Fitting a minibinder against a strand of a DNA ligase family protein

An exposed strand lined with greasy side chains poses two chemical problems at once. Its backbone needs hydrogen-bond partners to replace water, while its side chains need a nonpolar cover of matching shape. Here the strand belongs to an ATP-dependent DNA ligase family profile domain-containing protein from a Myxococcota bacterium. All structures and outcomes below come from computation, not from experiment.

The target sequence, possibly one domain of the protein: MNTPMLLKNFEDTPVRYPLWVERKHDGIRAVVLVDEAGRGTAWSRYGRPLPAAQGIADQVAATMGPGHVVDGELDAGSWGLTQSAIKRKDPAGLVYRPWDALTLSEWTAGLSEAHLMKRRARLDVLRGVPGVEVVDGLLVLNEAALGVCFTDAIERKFEGVVIKDLHAPYVCGVRSGMWQKLKMGRREEW

The starting 64-residue minibinder: MIEAAIIRFPGENGKPAKDPIEELVENGEMTDEDFENLSEFLEEYNEELLEFLKKVYKKYKKRQ

In silico complex, binder last:
């Protein structure tokens, strides 16, 4: 089984504007795989089964159909509550927040050459599905705007932001600079 | 607080983001560099939005 694309810490390395920027939730990574027979399963970032999320995986499978892989996170209200729900295999209160999608063929190959916005468009069918809340984002045109976006996210009690390059492919298992996280204490004077 | 060069995308209810683009241009938050970078992205993503951006930005610049 392939593993999902990983985040790099934000650095003063040049990025390509415009950027796609998402608010960073404090959940637990979860990959929902819909096989060629249309059966959904949920997996940790390390490839371990997540039976607490089976109901969510069933909803994703029923909605998207066969041959898809969805990348996102599980959230039960806090990291600790989410971890407890996963350990107890308890589906109550669990929400899935997807932010990316691949075809099963792309996932098996470990690579999607589709641009970020094309991959994200696959998620549109999931909007309104109970227990699934697609992660939306913002196009941020310059560094000053990124600072405003970060400050707003912190004021709203998010962990920070995730910064994504619009053109880079999805590469399984890679911690590239194409996805970066920016959290409190990294850019203090924004 | 979010009165900067920021566009909510793809737009409300998944529709093309024309209104947010026009509002951003008219508010004066977009520099020439921002316009060029956004245009380059839209060239590959959505030609209709690109033509709309060009129209609105040129109209704004004539007023300046």
């Amino acid at each position: 089984m392939n593993t999902p694309m990983l985040l790099k810490n934000f650095e003063d390395t040049p990025v390509r504007y415009p950027l796609w920027v998402e608010r960073k939730h404090d959940g637990i990574r979860a990959v929902v795989l819909v096989d060629e027979a249309g059966r959904g399963t949920a997996w940790s970032r390390y490839g371990r089964p997540l039976p607490a999320a089976q109901g969510i995986a069933d909803q994703v499978a029923a909605t998207m159909g066969p041959g898809h892989v969805v990348d996102g996170e599980l959230d039960a209200g806090s990291w600790g509550l989410t971890q407890s729900a996963i350990k107890r295999k308890d589906p109550a209160g669990l929400v899935y927040r997807p932010w990316d999608a691949l075809t099963l063929s792309e996932w098996t190959a470990g690579l999607s050459e589709a641009h970020l916005m094309k991959r994200r468009a696959r998620l549109d069918v999931l909007r309104g599905v109970p227990g699934v809340e697609v992660v939306d984002g913002l196009l941020v045109l310059n560094e000053a705007a990124l600072g405003v976006c970060f400050t707003d996210a912190i004021e709203r009690k998010f962990e920070g932001v995730v910064i994504k390059d619009l053109h880079a492919p999805y590469v399984c298992g890679v911690r590239s600079g194409m996805w970066q996280k920016l959290k409190m204490g990294r850019r203090e004077e924004w | 607080m979010i009165e900067a060069a920021i566009i909510r995308f793809p737009g409300e209810n998944g529709k093309p983001a024309k209104d947010p683009i026009e509002e951003l241009v008219e508010n004066g938050e977009m520099t020439d560099e921002d316009f060029e970078n956004l245009s380059e992205f839209l060239e590959e993503y959505n030609e209709e939005l690109l033509e709309f951006l060009k129209k609105v930005y040129k109209k704004y610049k004539k007023r300046q």

Binder Ala5 and Ile7 form backbone hydrogen bonds with target Leu141 and Leu139, respectively. Binder Phe9 rests against target Trp20, Met117 and Leu139, and the binder's second helix lies alongside. Each design alters the best one so far, called the incumbent.

Q: Before Asp34Glu goes on the order sheet, is it predicted to hurt binding?

A: Yes, modelled binding suffers, and Asp34 stays. In the binder's second helix, either acid touches target Leu141 and Asn142 and hydrogen-bonds to Asn142. The contacts do not explain the loss, though glutamate's extra flexibility may carry a cost.

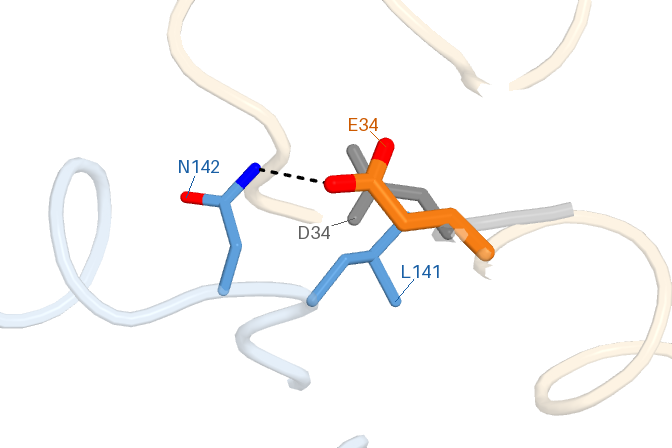
Asp34Glu, with the old side chain in gray, the new one in orange, and target Leu141 and Asn142 in blue. Throughout, dashed lines are the polar contacts of just the one model drawn; the text counts only contacts that most of the models share.

Q: True or false: Pro20Glu would boost predicted affinity.

A: False; it stays about level. Neither proline nor glutamate at this spot in the binder's first helix keeps up any contact with the target. The incumbent stands.

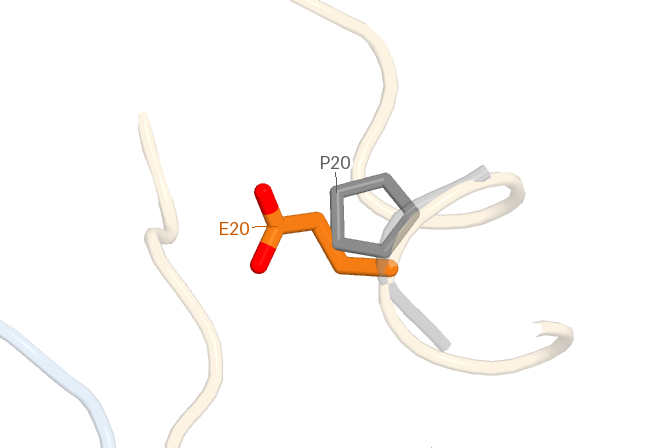
Pro20Glu, with no target residue near enough to draw.

Q: Is binding lost with Leu38Ile?

A: Yes, predicted binding declines sharply, so Leu38 remains. This second-helix leucine leans on target Leu141, whereas the isoleucine variant cannot be placed with confidence. Isoleucine is just as greasy but branches next to the backbone, which may suit both the helix and the contact less well.

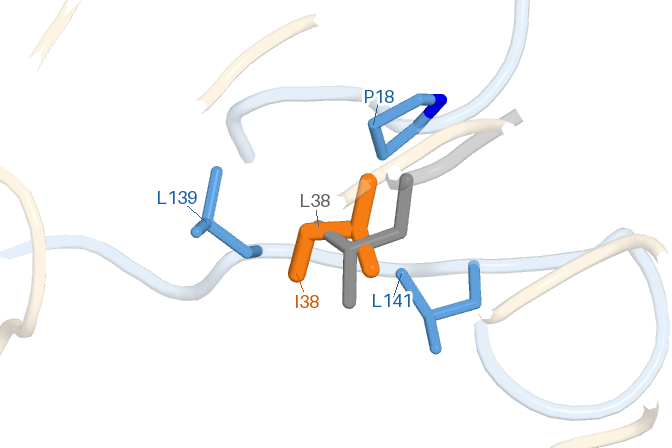
Leu38Ile beside target Pro18, Leu139 and Leu141.

Q: Is the Tyr45Asp variant worse at binding than the incumbent?

A: Yes, it is computed to be worse and is set aside. Binder Tyr45, further along the same helix, lies against target Met117, while aspartate only grazes target His115. A short, charged group is probably a poor substitute for a ring covering methionine.

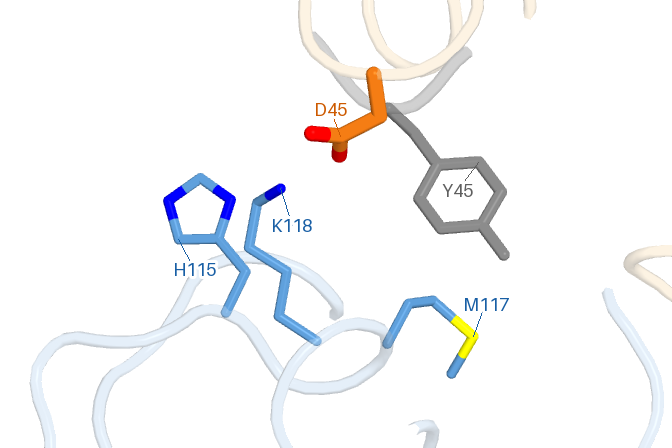
Tyr45Asp with target His115, Met117 and Lys118.

Q: Would ordering Met1Leu mean giving up some binding?

A: No, the prediction is essentially neutral, and Met1 stays. The binder's first residue goes from brushing target Val148 and Thr151 to resting on Asp152. Swapping one nonpolar group for another at the chain's end seems to matter little.

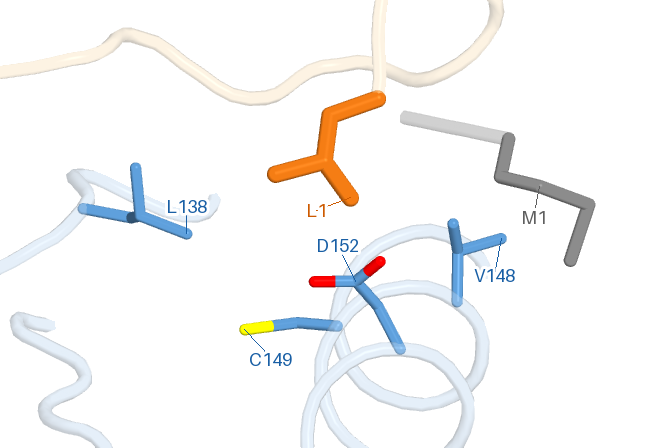
Met1Leu near target Leu138, Val148, Cys149 and Asp152, with the old binder overlaid on the new pose.

Q: True or false: Gly11His, Asp34Glu and Asn37Gly together would raise affinity.

A: False; predicted affinity goes down, and the set is dropped. Binder His11 reaches target Arg127, and binder Glu34 keeps the hydrogen bond to target Asn142. Binder position 37 gives up target Tyr17 and only skims Pro18. Elsewhere, binder Glu44 meets target His115, and binder Ala4 leaves target Ala145. Asp34Glu is unfavorable alone, but this design cannot tell us what the other two contribute.

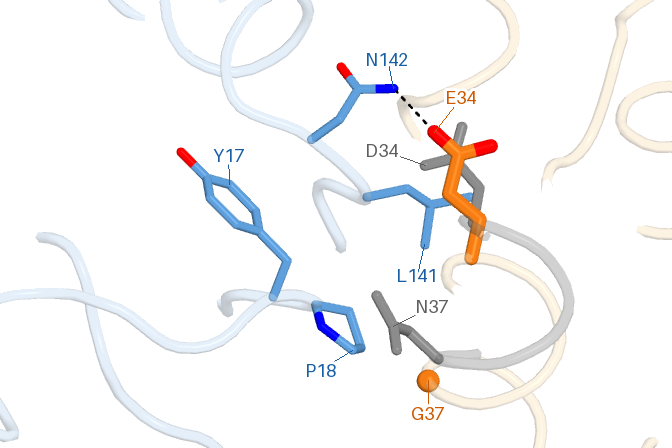
Asp34Glu and Asn37Gly with target Tyr17, Pro18, Leu141 and Asn142.

Q: Is binding lost with Ile7Leu?

A: No, the model shows a gain, making this the incumbent. The binder loop keeps its backbone hydrogen bond to target Leu139, while the side chain shifts from target Leu141 to Leu139. Binder Glu44 also gains a hydrogen bond to target His115. Branching farther from the backbone may let leucine settle more comfortably against the strand.

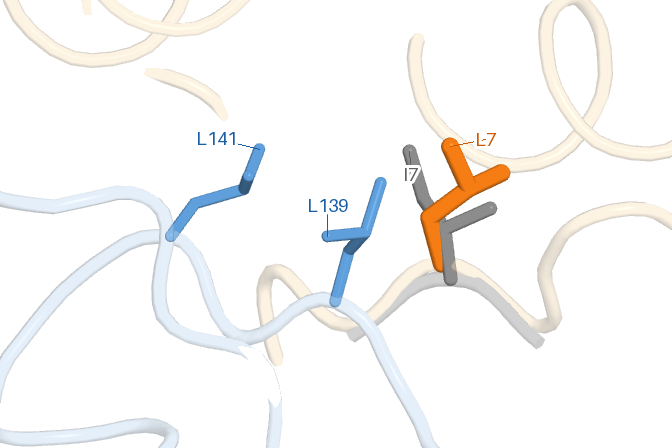
Ile7Leu beside target Leu139 and Leu141.

Q: Does the Glu12Gly variant bind less well than the incumbent?

A: No, it is predicted to be about equivalent, and Glu12 is retained. This binder loop glutamate has no lasting partner, and glycine scarcely reaches target Asp124 and Arg127, so little changes hands.

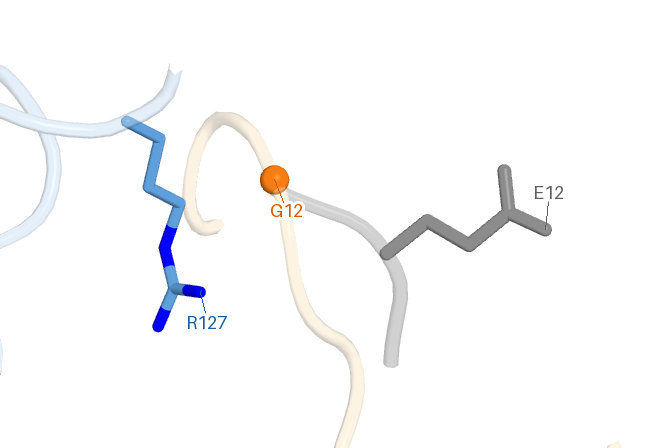
Glu12Gly near target Arg127, with the old binder overlaid on the new pose.

Q: Before Gly11His alone goes on the order sheet, does it hurt binding?

A: No, it helps predicted binding and joins Leu7 in the incumbent. Glycine in this binder loop makes no steady contact. Histidine sits against target Arg127 and Asp136 and hydrogen-bonds to Arg127, including through backbone. Its polar ring plausibly suits this charged patch.

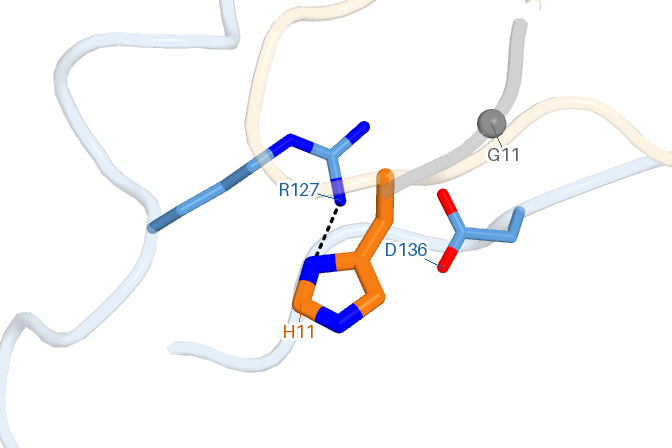
Gly11His with target Arg127 and Asp136, the old binder superimposed on the new pose.

Q: True or false: Leu38Arg would boost affinity.

A: False; expected affinity falls steeply, and Leu38 stays. Leucine's contact with target Leu141 gives way to a complex with no reliable arrangement. With isoleucine also disfavored, the position appears to need leucine's shape as well as its nonpolar character.

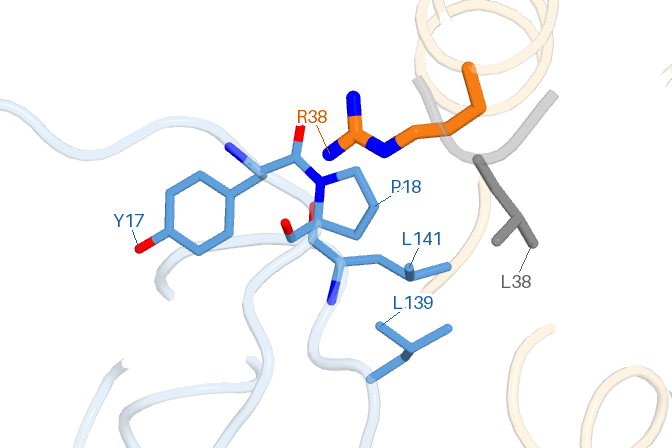
Leu38Arg laid onto the earlier design's pose, among target Tyr17, Pro18, Leu139 and Leu141.

Q: Is binding lost with Asp34Glu, now that the binder carries Leu7 and His11?

A: Yes, computed binding declines greatly, and the substitution is rejected. Glutamate preserves the contacts with target Leu141 and Asn142, hydrogen bond included. However, binder Met30 and Leu38 lose target Leu141, and binder His11 loses target Asp136. The longer side chain may keep its own partners by displacing its neighbors.

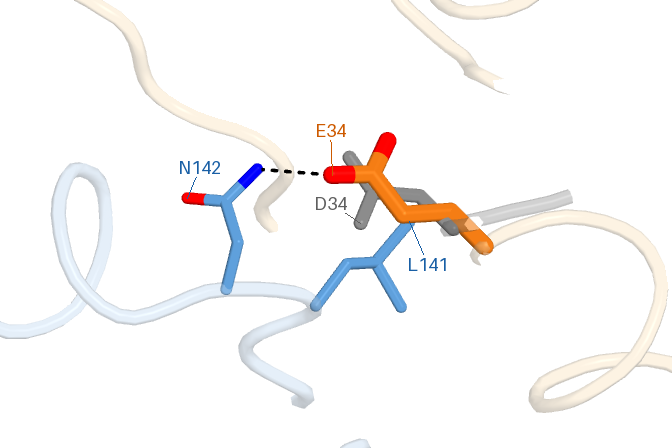
Asp34Glu against target Leu141 and Asn142.

Q: Is the Phe41Glu variant a weaker binder than the incumbent?

A: Yes, it is predicted to be far weaker, so Phe41 remains. From the binder's second helix, the ring covers target Met117, Leu139 and Leu166. With glutamate the binder's placement becomes uncertain, probably because a charge is costly to bury in that oily patch.

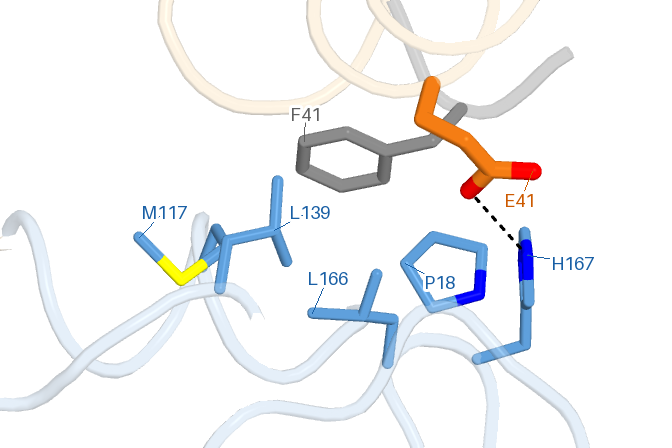
Phe41Glu among target Pro18, Met117, Leu139, Leu166 and His167.

Q: If Gly14Asn goes on the order sheet, should we expect binding to suffer?

A: Yes, modelled binding suffers badly, and Gly14 stays. Asparagine turns a glancing touch on target Asp124 into a fuller contact, but binder His11 loses its backbone hydrogen bond to target Arg127. Glycine may allow a loop shape that asparagine disturbs.

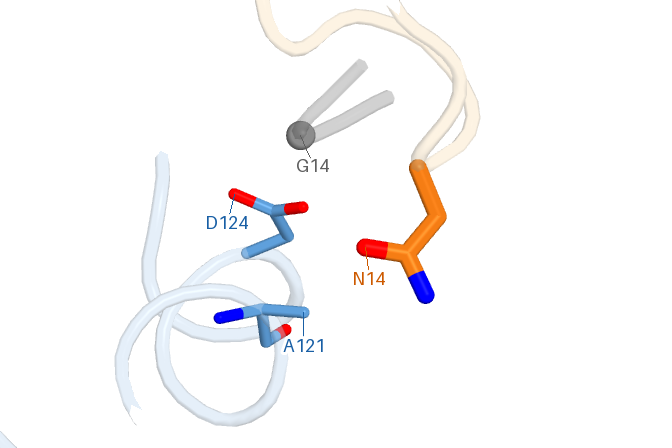
Gly14Asn near target Ala121 and Asp124, with the old binder overlaid on the new pose.

Q: True or false: Leu7Val would increase affinity.

A: False; predicted affinity drops a long way, and Leu7 is kept. Valine retains both the backbone bond and the packing with target Leu139. Binder Ile6, Phe41 and Tyr45 even gain target Val148, His167 and Lys118, respectively. But binder His11 loses target Asp136 and its backbone bond to Arg127, and binder Met30 leaves target Leu141. Valine and isoleucine both trail leucine here, suggesting that branching beside the backbone fits poorly.

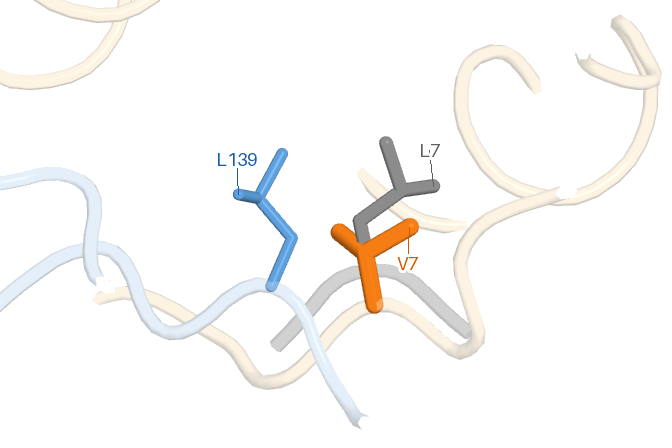
Leu7Val beside target Leu139.

Q: Is binding lost with Glu3Gly, Pro10Arg and Glu44Lys together?

A: No, predicted binding improves, and all three enter the incumbent. Binder loop positions 3 and 10 have no steady target contact before or after. In the second helix, Glu44 hydrogen-bonds to target His115 and His167, which lysine merely brushes. Binder His11 loses its packing against target Arg127 and Asp136 and its backbone bond to Arg127, and binder Arg8 comes near the like charge of target Arg23. These changes do not explain the gain, and no single substitution can take the credit.

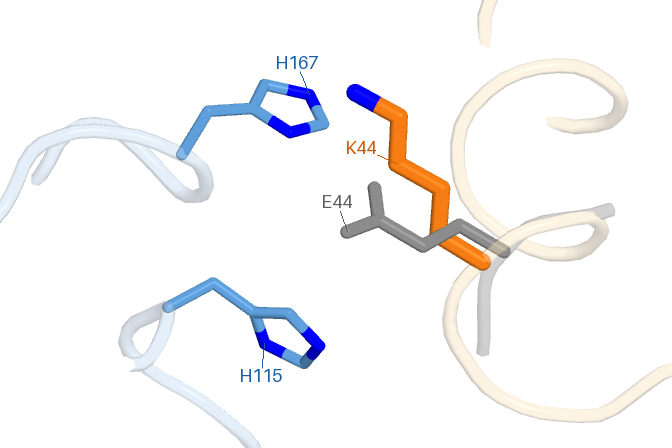
Glu44Lys with target His115 and His167.

Q: Is the Asp34Phe variant worse at binding than the incumbent?

A: Yes, it is computed to be much worse, and Asp34 stays. Aspartate fits against target Leu141 and Asn142, whereas the variant finds no convincing bound position. Phenylalanine cannot supply the side-chain hydrogen bond to Asn142 and, like glutamate, may be too large.

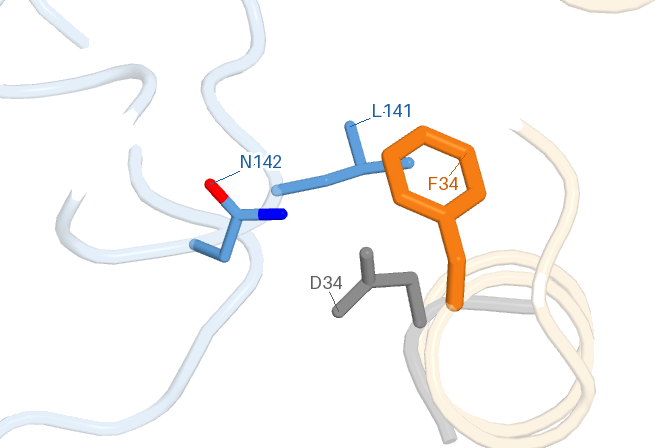
Asp34Phe laid onto the earlier design's pose, beside target Leu141 and Asn142.

Q: Before Arg8Lys is ordered, does it hurt binding?

A: No, it is predicted to be essentially neutral, and Arg8 remains. Either residue in this binder loop lies against target Leu138. Lysine avoids the close approach to positively charged target Arg23, with no evident benefit.

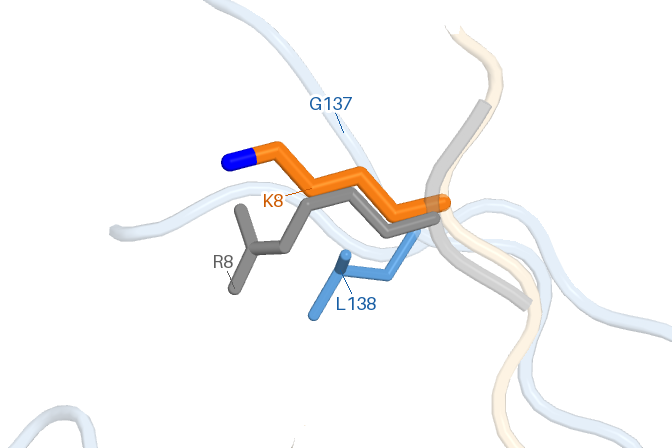
Arg8Lys with target Gly137 and Leu138.

The best design overall carries Glu3Gly, Ile7Leu, Pro10Arg, Gly11His and Glu44Lys. It is predicted to bind far better than the start, with a confidently modelled interface.

Its sequence: MIGAAILRFRHENGKPAKDPIEELVENGEMTDEDFENLSEFLEKYNEELLEFLKKVYKKYKKRQ

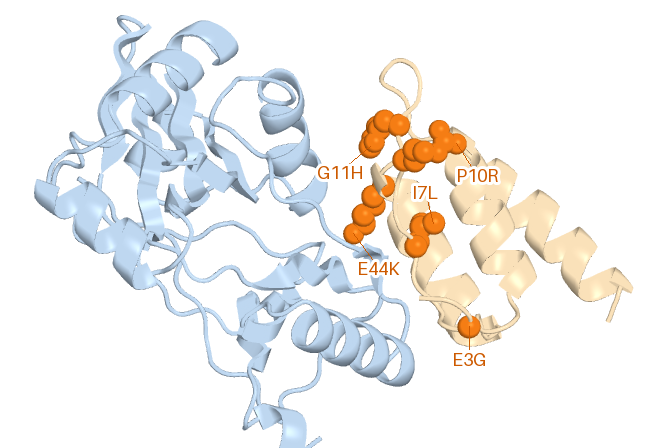
The whole final complex, with the target in pale blue, the binder in pale orange and side chains that differ from the start as orange spheres.

What does this target want? The predictions favor a binder that pairs its backbone with target Leu139 and Leu141, through binder Leu7 and Ala5, and covers the surrounding nonpolar surface. Binder Ile6 and Phe9 supply some of that cover, though neither is varied here. Among the residues tried, leucine is preferred at binder positions 7 and 38, aromatic rings at 41 and 45 beside target Met117, and a short aspartate at 34 to hydrogen-bond with target Asn142.

In the binder's loop, the predictions favor glycine at 14 and histidine at 11, although the histidine's contacts do not persist in the final complex. Binder positions 1, 8, 12 and 20 tolerate the substitutions tried. The changes to avoid are branching next to the backbone at 7 or 38, charged replacements at 38, 41 or 45, and extra bulk at 14 or 34.